The starting design is a 66-residue helical minibinder against HndB, a subunit of an NADP-reducing hydrogenase from Bacillota.

Target: MMKQIKSVDELMKFKEAALDKIKERKADGKTTIVVGMGTCGITAGAREVMMAIIDEIDKRNLSDVIVTQTGCAGMCQHEPIVEVNKPGTPQIVYGHLDEDKARRLVFEHVINGNVISEWALVQRD

Starting binder: SEARRRMAAALGMSVENFDRAIDLILADPEMEGNEIAFGQELYEHVKEGTPMSRREFLRVWMEIIQ

This is the structural model for those sequences.
Amino acid sequence: MMKQIKSVDELMKFKEAALDKIKERKADGKTTIVVGMGTCGITAGAREVMMAIIDEIDKRNLSDVIVTQTGCAGMCQHEPIVEVNKPGTPQIVYGHLDEDKARRLVFEHVINGNVISEWALVQRD
Amino acid sequence: SEARRRMAAALGMSVENFDRAIDLILADPEMEGNEIAFGQELYEHVKEGTPMSRREFLRVWMEIIQ
């Protein structure tokens, strides 16, 4: 309708619509990137890692990649961590990331499907 | 806070109304794990009405959800 959000009610309606859209995208089996954003991760630079990932996705027009966050995963000594769920590749949790590695991760794994084994902490399937 | 004031301005809302709505939104259990994706949807909705870049908008949003 209108692009204005001027009242509490309008913002709450926007939230419901946005959550429905997010749930549909997650159910579609799209590539998902999960950044650990617990206190340990944030102290280690997880916000900067998240921003680098979002920036790469925007610059490369990867509209079908979902970026989310999670709380503490109990791996504080390995943070910042990023989990990549790309169909057709193993599920990988990467650790000790920084902005440069996060951008490289988007290029190698998210775009090209190439796992970066030397940064991997956990591999599933 | 300054992050909430900036975001309210980007939406065209009073700070008071924005604060009330955001407290309700972030208290919703369905928001857990979806805060960044929601912030991206919010940016897409308001981007033509704010001078903030996508990067700056999401940085401000991350300050609010933390």

Binder helix 2 lies against target V8, L11 and M12, while helix 3 follows the target helix from F14 to I22 and also reaches the strand at Q69. Helix 4 covers target M51 and I54, with charged residues on either side. All structures and binding outcomes here are computed predictions, and none comes from an assay. Each mutant is built on, and compared with, the best design so far, called the incumbent.

## Mutant 1: E35R

With E35R in helix 3, predicted binding is unchanged. The glutamate donates no charge pair here but forms a hydrogen bond with target Q69. Arginine loses that bond while still resting against Q69, which suggests that the bond itself is dispensable. The starting design remains the incumbent.

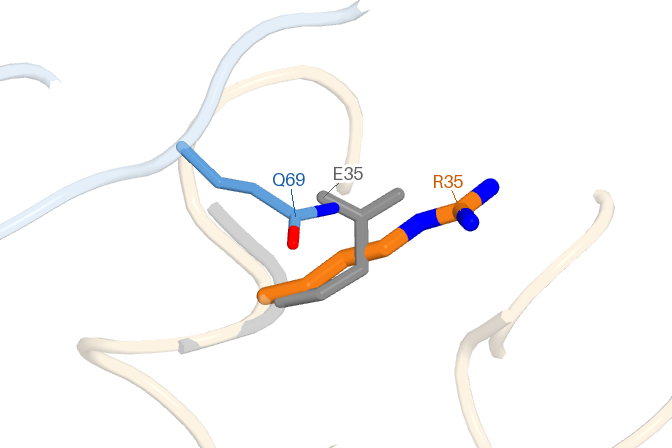
E35R beside target Q69, with the old side chain in gray, the new one in orange and target residues in blue. Here and below, any dashes link polar atoms that lie close in one sampled model; only those that persist from model to model count as bonds in the text.

## Mutant 2: N17D and R55L

Together, N17D in helix 2 and R55L in helix 4 are predicted to improve binding. Position 17 touches target V8 before and after. Binder R55 lies on target M51, close to the like charge of R103; leucine keeps M51 and adds target I54 and D55. Less repulsion and a better nonpolar fit plausibly explain the gain, although neither edit is tested alone. This mutant becomes the incumbent.

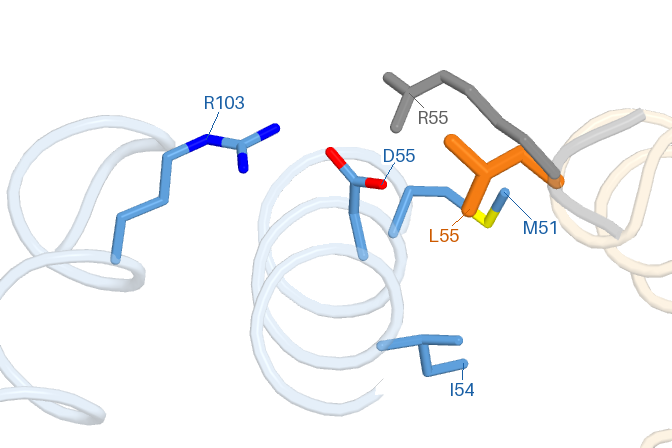
R55L with target M51, I54, D55 and R103.

## Mutant 3: E35K

E35K is predicted to be deleterious. Lysine gives up the hydrogen bond to target Q69 and hardly reaches that residue at all. Since arginine is tolerated in the starting design, positive charge alone is an unlikely cause, and the loss of close contact with Q69 fits better. E35 stays.

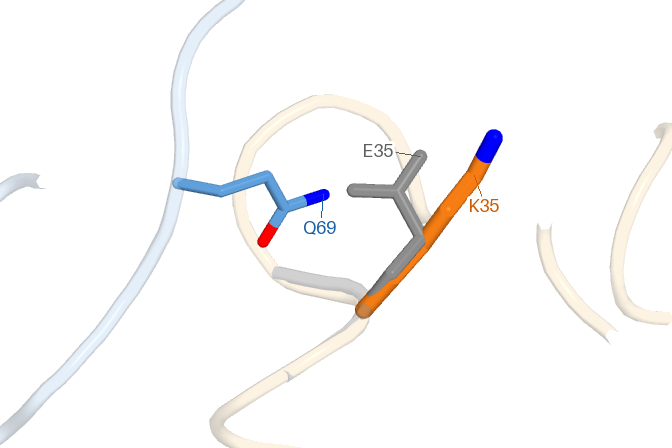
E35K next to target Q69.

## Mutant 4: L11Y and E30V

The mutant carrying L11Y in helix 1 and E30V in a loop ranks lower. Tyrosine settles against target I5, which leucine only grazes, but binder M13 loses its hold on target I5 and L11. Valine, meanwhile, cannot keep the salt bridge to target K23. The bulky ring may be displacing a useful neighbor, though the two effects cannot be separated. Neither edit is kept.

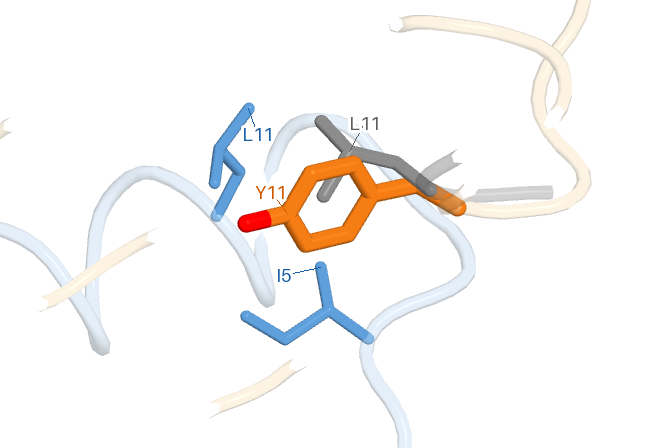
Binder L11Y with target I5 and L11.

## Mutant 5: E41K and R59Y

Predicted binding is sharply reduced by E41K in helix 3 with R59Y in helix 4. Binder E41 forms a salt bridge with target K21, and lysine puts a like charge in its place. Y59 gains contact with target M51, while binder I36 loses its backbone hydrogen bond to target Q69. The charge reversal is the likeliest culprit, and both edits are dropped.

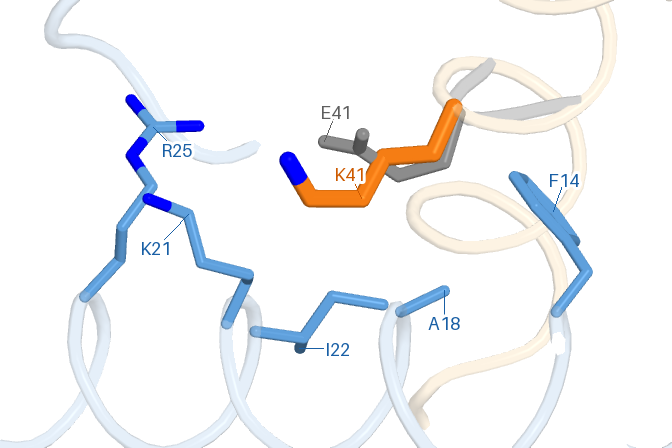
E41K among target F14, A18, K21, I22 and R25.

## Mutant 6: I36F

I36F in helix 3 is predicted to be neutral. Phenylalanine keeps target M50 and the backbone hydrogen bond to Q69, trading side-on contact with Q69 for target I54, V67 and T68. Binder G33 and Q40 also gain hydrogen bonds to that strand. The site seems to have room for a ring, but the extra contacts bring no predicted advantage, so I36 remains.

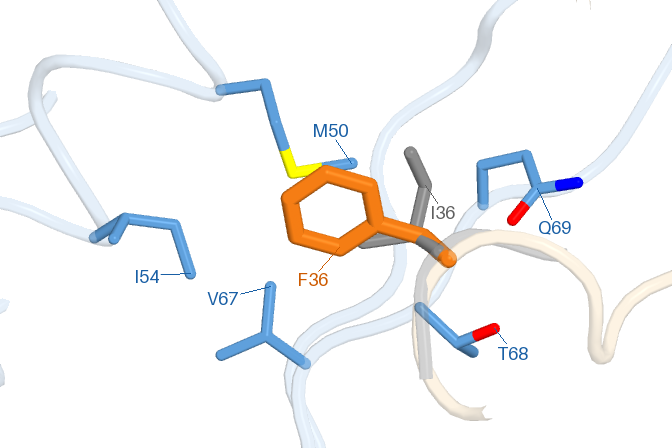
I36F with target M50, I54, V67, T68 and Q69.

## Mutant 7: H45K

The helix 3 edit H45K is predicted to be tolerated. Like histidine, lysine lies against target I5 and F14, presumably using the hydrocarbon part of its side chain in place of the ring. The incumbent stands.

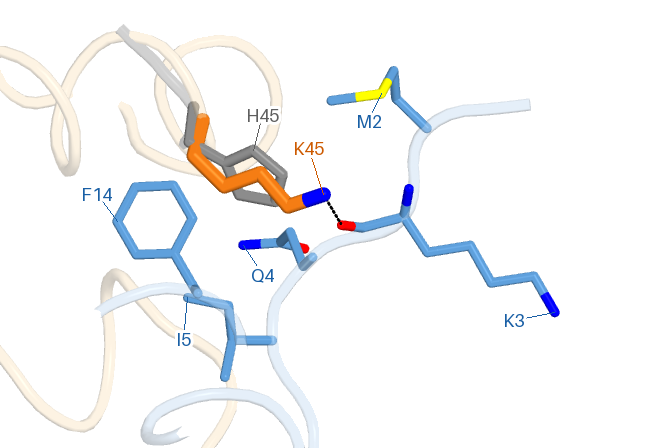
H45K near target M2, K3, Q4, I5 and F14.

## Mutant 8: M13L and I25Q

Combining the loop edit M13L with I25Q in helix 2 is predicted to impair binding. Methionine spans target I5, K6, S7, V8 and L11, whereas the shorter, branched leucine reaches only K6 and S7. Glutamine retains the contacts of I25 and adds a hydrogen bond to the backbone of target L11, but binder A21 loses touch with that residue. Poorer coverage of this nonpolar patch may be the cost, and the pair is discarded.

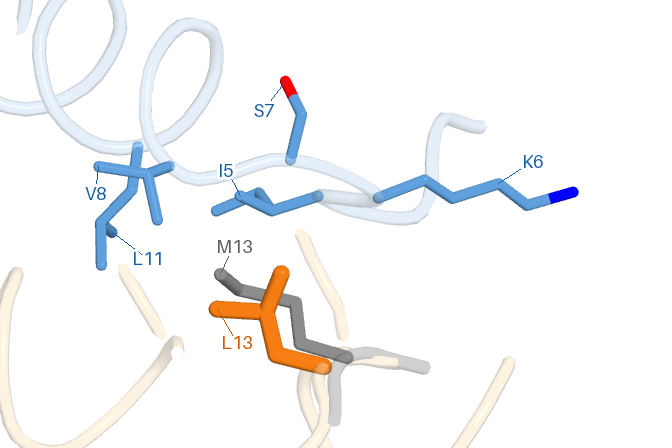
M13L against target I5, K6, S7, V8 and L11.

## Mutant 9: D28V and R54K

D28V in a loop and R54K in helix 4 leave predicted binding about the same. Lysine preserves the salt bridge that arginine makes with target D58. Valine gives up the bridge to target K15, and the one between binder E30 and target K23 also disappears, so these loop charge pairs appear to matter little. The edits are not carried forward.

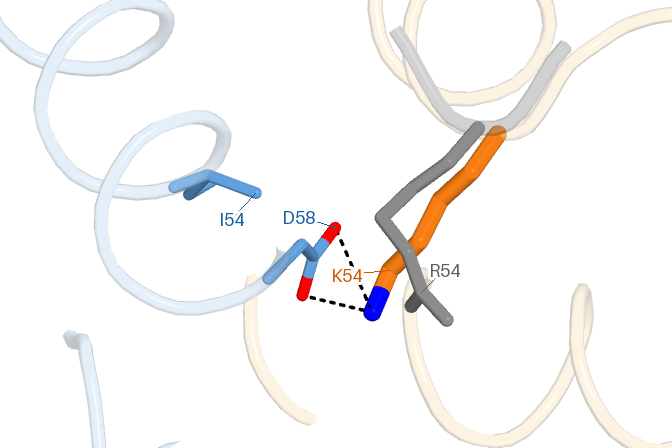
Binder R54K with target I54 and D58.

## Mutant 10: R54P

R54P is predicted to be damaging. Proline loses the salt bridge to target D58 and makes no lasting contact in exchange, and binder I36 loses its backbone hydrogen bond to target Q69. Given that lysine is tolerated, the missing charge is a reasonable explanation, though proline may also distort helix 4. R54 is retained.

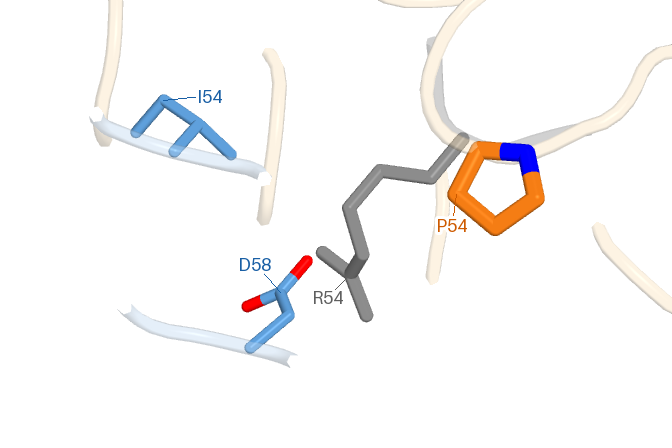
Binder R54P with target I54 and D58.

## Mutant 11: D17W and L58F

With D17W in helix 2 and L58F in helix 4, the design ranks lower. Tryptophan touches target V8, as aspartate does. Phenylalanine keeps target I54 and adds M51, and new backbone hydrogen bonds form with target V67 and Q69. These contacts do not explain the decline. The incumbent is kept.

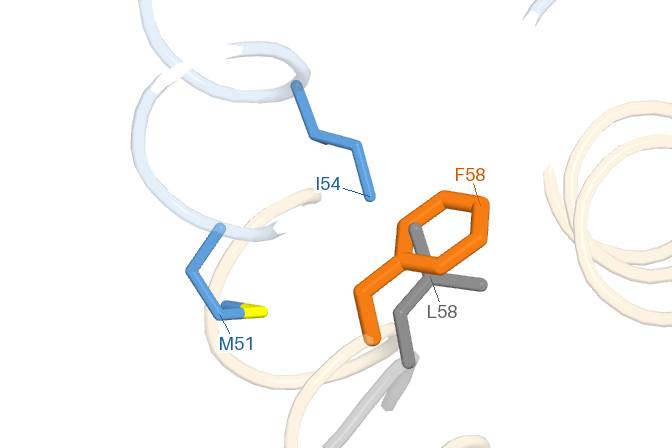
L58F beside target M51 and I54.

## Mutant 12: F38K and Q66Y

F38K in helix 3, paired with Q66Y at the C terminus, is predicted to impair binding severely. The F38 ring sits against target F14, K15 and A18, while lysine only skims that helix. Nearby, binder M31 loses target L19, and binder N34 loses its hydrogen bond to target K26. Y66 gains target M37 and I42, so replacing a central aromatic group with a charge is probably the main harm. Both edits are rejected.

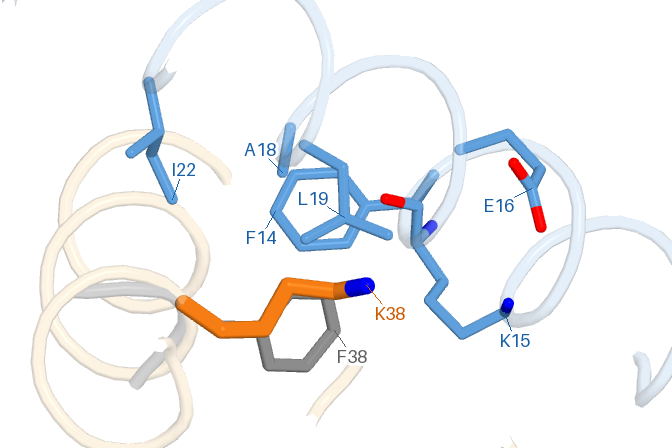
F38K along target F14, K15, E16, A18, L19 and I22.

## Mutant 13: L11I and E63D

L11I in helix 1 and E63D in helix 4 are jointly predicted to be beneficial. Isoleucine makes firm contact with target I5 and, unlike tyrosine in mutant 4, leaves the contacts of binder M13 intact. E63 has no stable partner, but the shorter aspartate forms a salt bridge with target R47. Either change in geometry could account for the gain, and both enter the new incumbent.

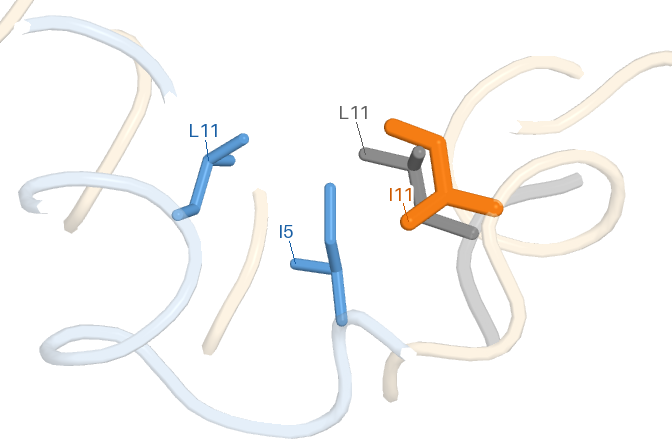
Binder L11I with target I5 and L11.

## Mutant 14: G12E and D63Y

Predicted binding is reduced when the loop edit G12E accompanies D63Y. E12 gains a hydrogen bond to target Q4, but its binder neighbors I11 and M13 both lose target I5, perhaps because the loop relies on the flexibility of glycine. Tyrosine still touches target R47 but cannot form the salt bridge. Either loss may be responsible, and neither edit is adopted.

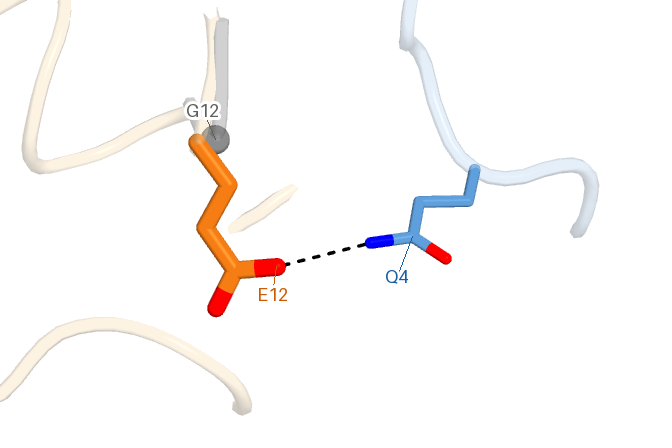
G12E next to target Q4.

## Mutant 15: E30K and Q40M

The pair E30K in a loop and Q40M in helix 3 is predicted to be neutral. Position 30 switches its salt bridge from target K23 to E16 and also meets L19. With both charges within reach, this site seems able to absorb a reversal. Methionine makes closer contact than glutamine with target V67, without evident benefit. The incumbent is unchanged.

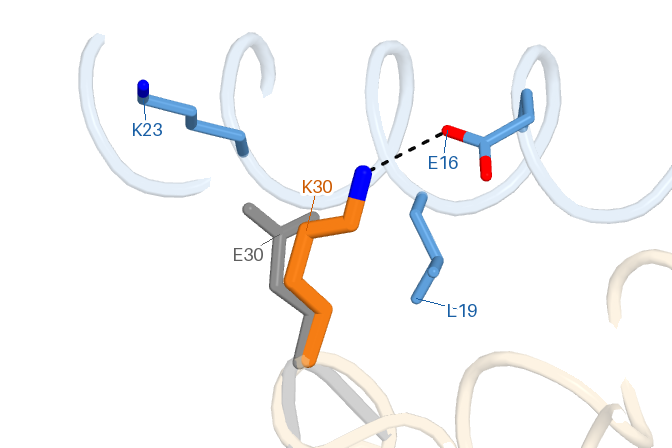
E30K among target E16, L19 and K23.

## Mutant 16: I65Y

I65Y in helix 4 is predicted to be advantageous. Isoleucine scarcely reaches target Q69, whereas tyrosine both lies against it and forms a hydrogen bond. Binder G33 gains a backbone hydrogen bond with Q69 as well, and binder I36 shifts from Q69 to target I54 and T68. This single edit earns the credit, probably because a long ring with a polar tip suits the glutamine. It joins the incumbent.

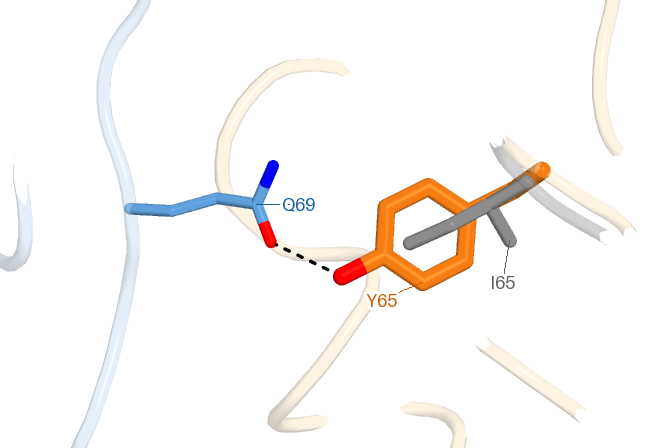
I65Y beside target Q69.

## The resulting design

Mutant 16 is the best design overall. It carries L11I, N17D, R55L, E63D and I65Y, and its predicted binding is greatly improved over the start, with a confidently modelled interface.

Final binder: SEARRRMAAAIGMSVEDFDRAIDLILADPEMEGNEIAFGQELYEHVKEGTPMSRLEFLRVWMDIYQ

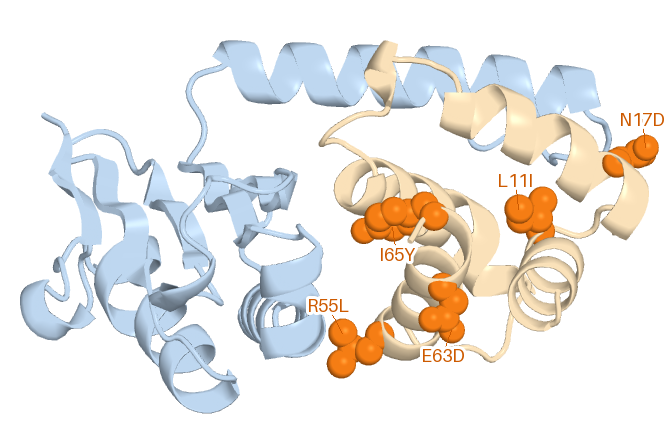
The final complex, with the target in pale blue, the binder in pale orange and side chains that differ from the start as orange spheres.

## What this target wants from a binder

The predictions favor nonpolar coverage of three target patches, although most evidence on individual positions comes from paired edits. Binder I11, M13, A21 and I25 cover the region of target I5, V8 and L11. The aromatic binder F38 lies against target F14 and A18. Binder L55, L58 and M62 gather around target M51. At the adjoining strand, the models favor tyrosine at binder position 65, a side chain at 35 that stays against target Q69, and either isoleucine or phenylalanine at 36.

Around these patches, the preferred charges are an acid at binder position 41 for target K21, arginine or lysine at 54 for target D58, and aspartate at 63 for target R47. Binder positions 28, 30, 40 and 45 look more permissive.

The predictions argue against lysine at binder positions 35, 38 and 41, proline at 54, a positive charge near target R103, and edits at 11 to 13 that pull binder M13 away from target I5. Larger aromatics at 17 and 58 together are also disfavored, a reminder that added contacts alone do not ensure better predicted binding.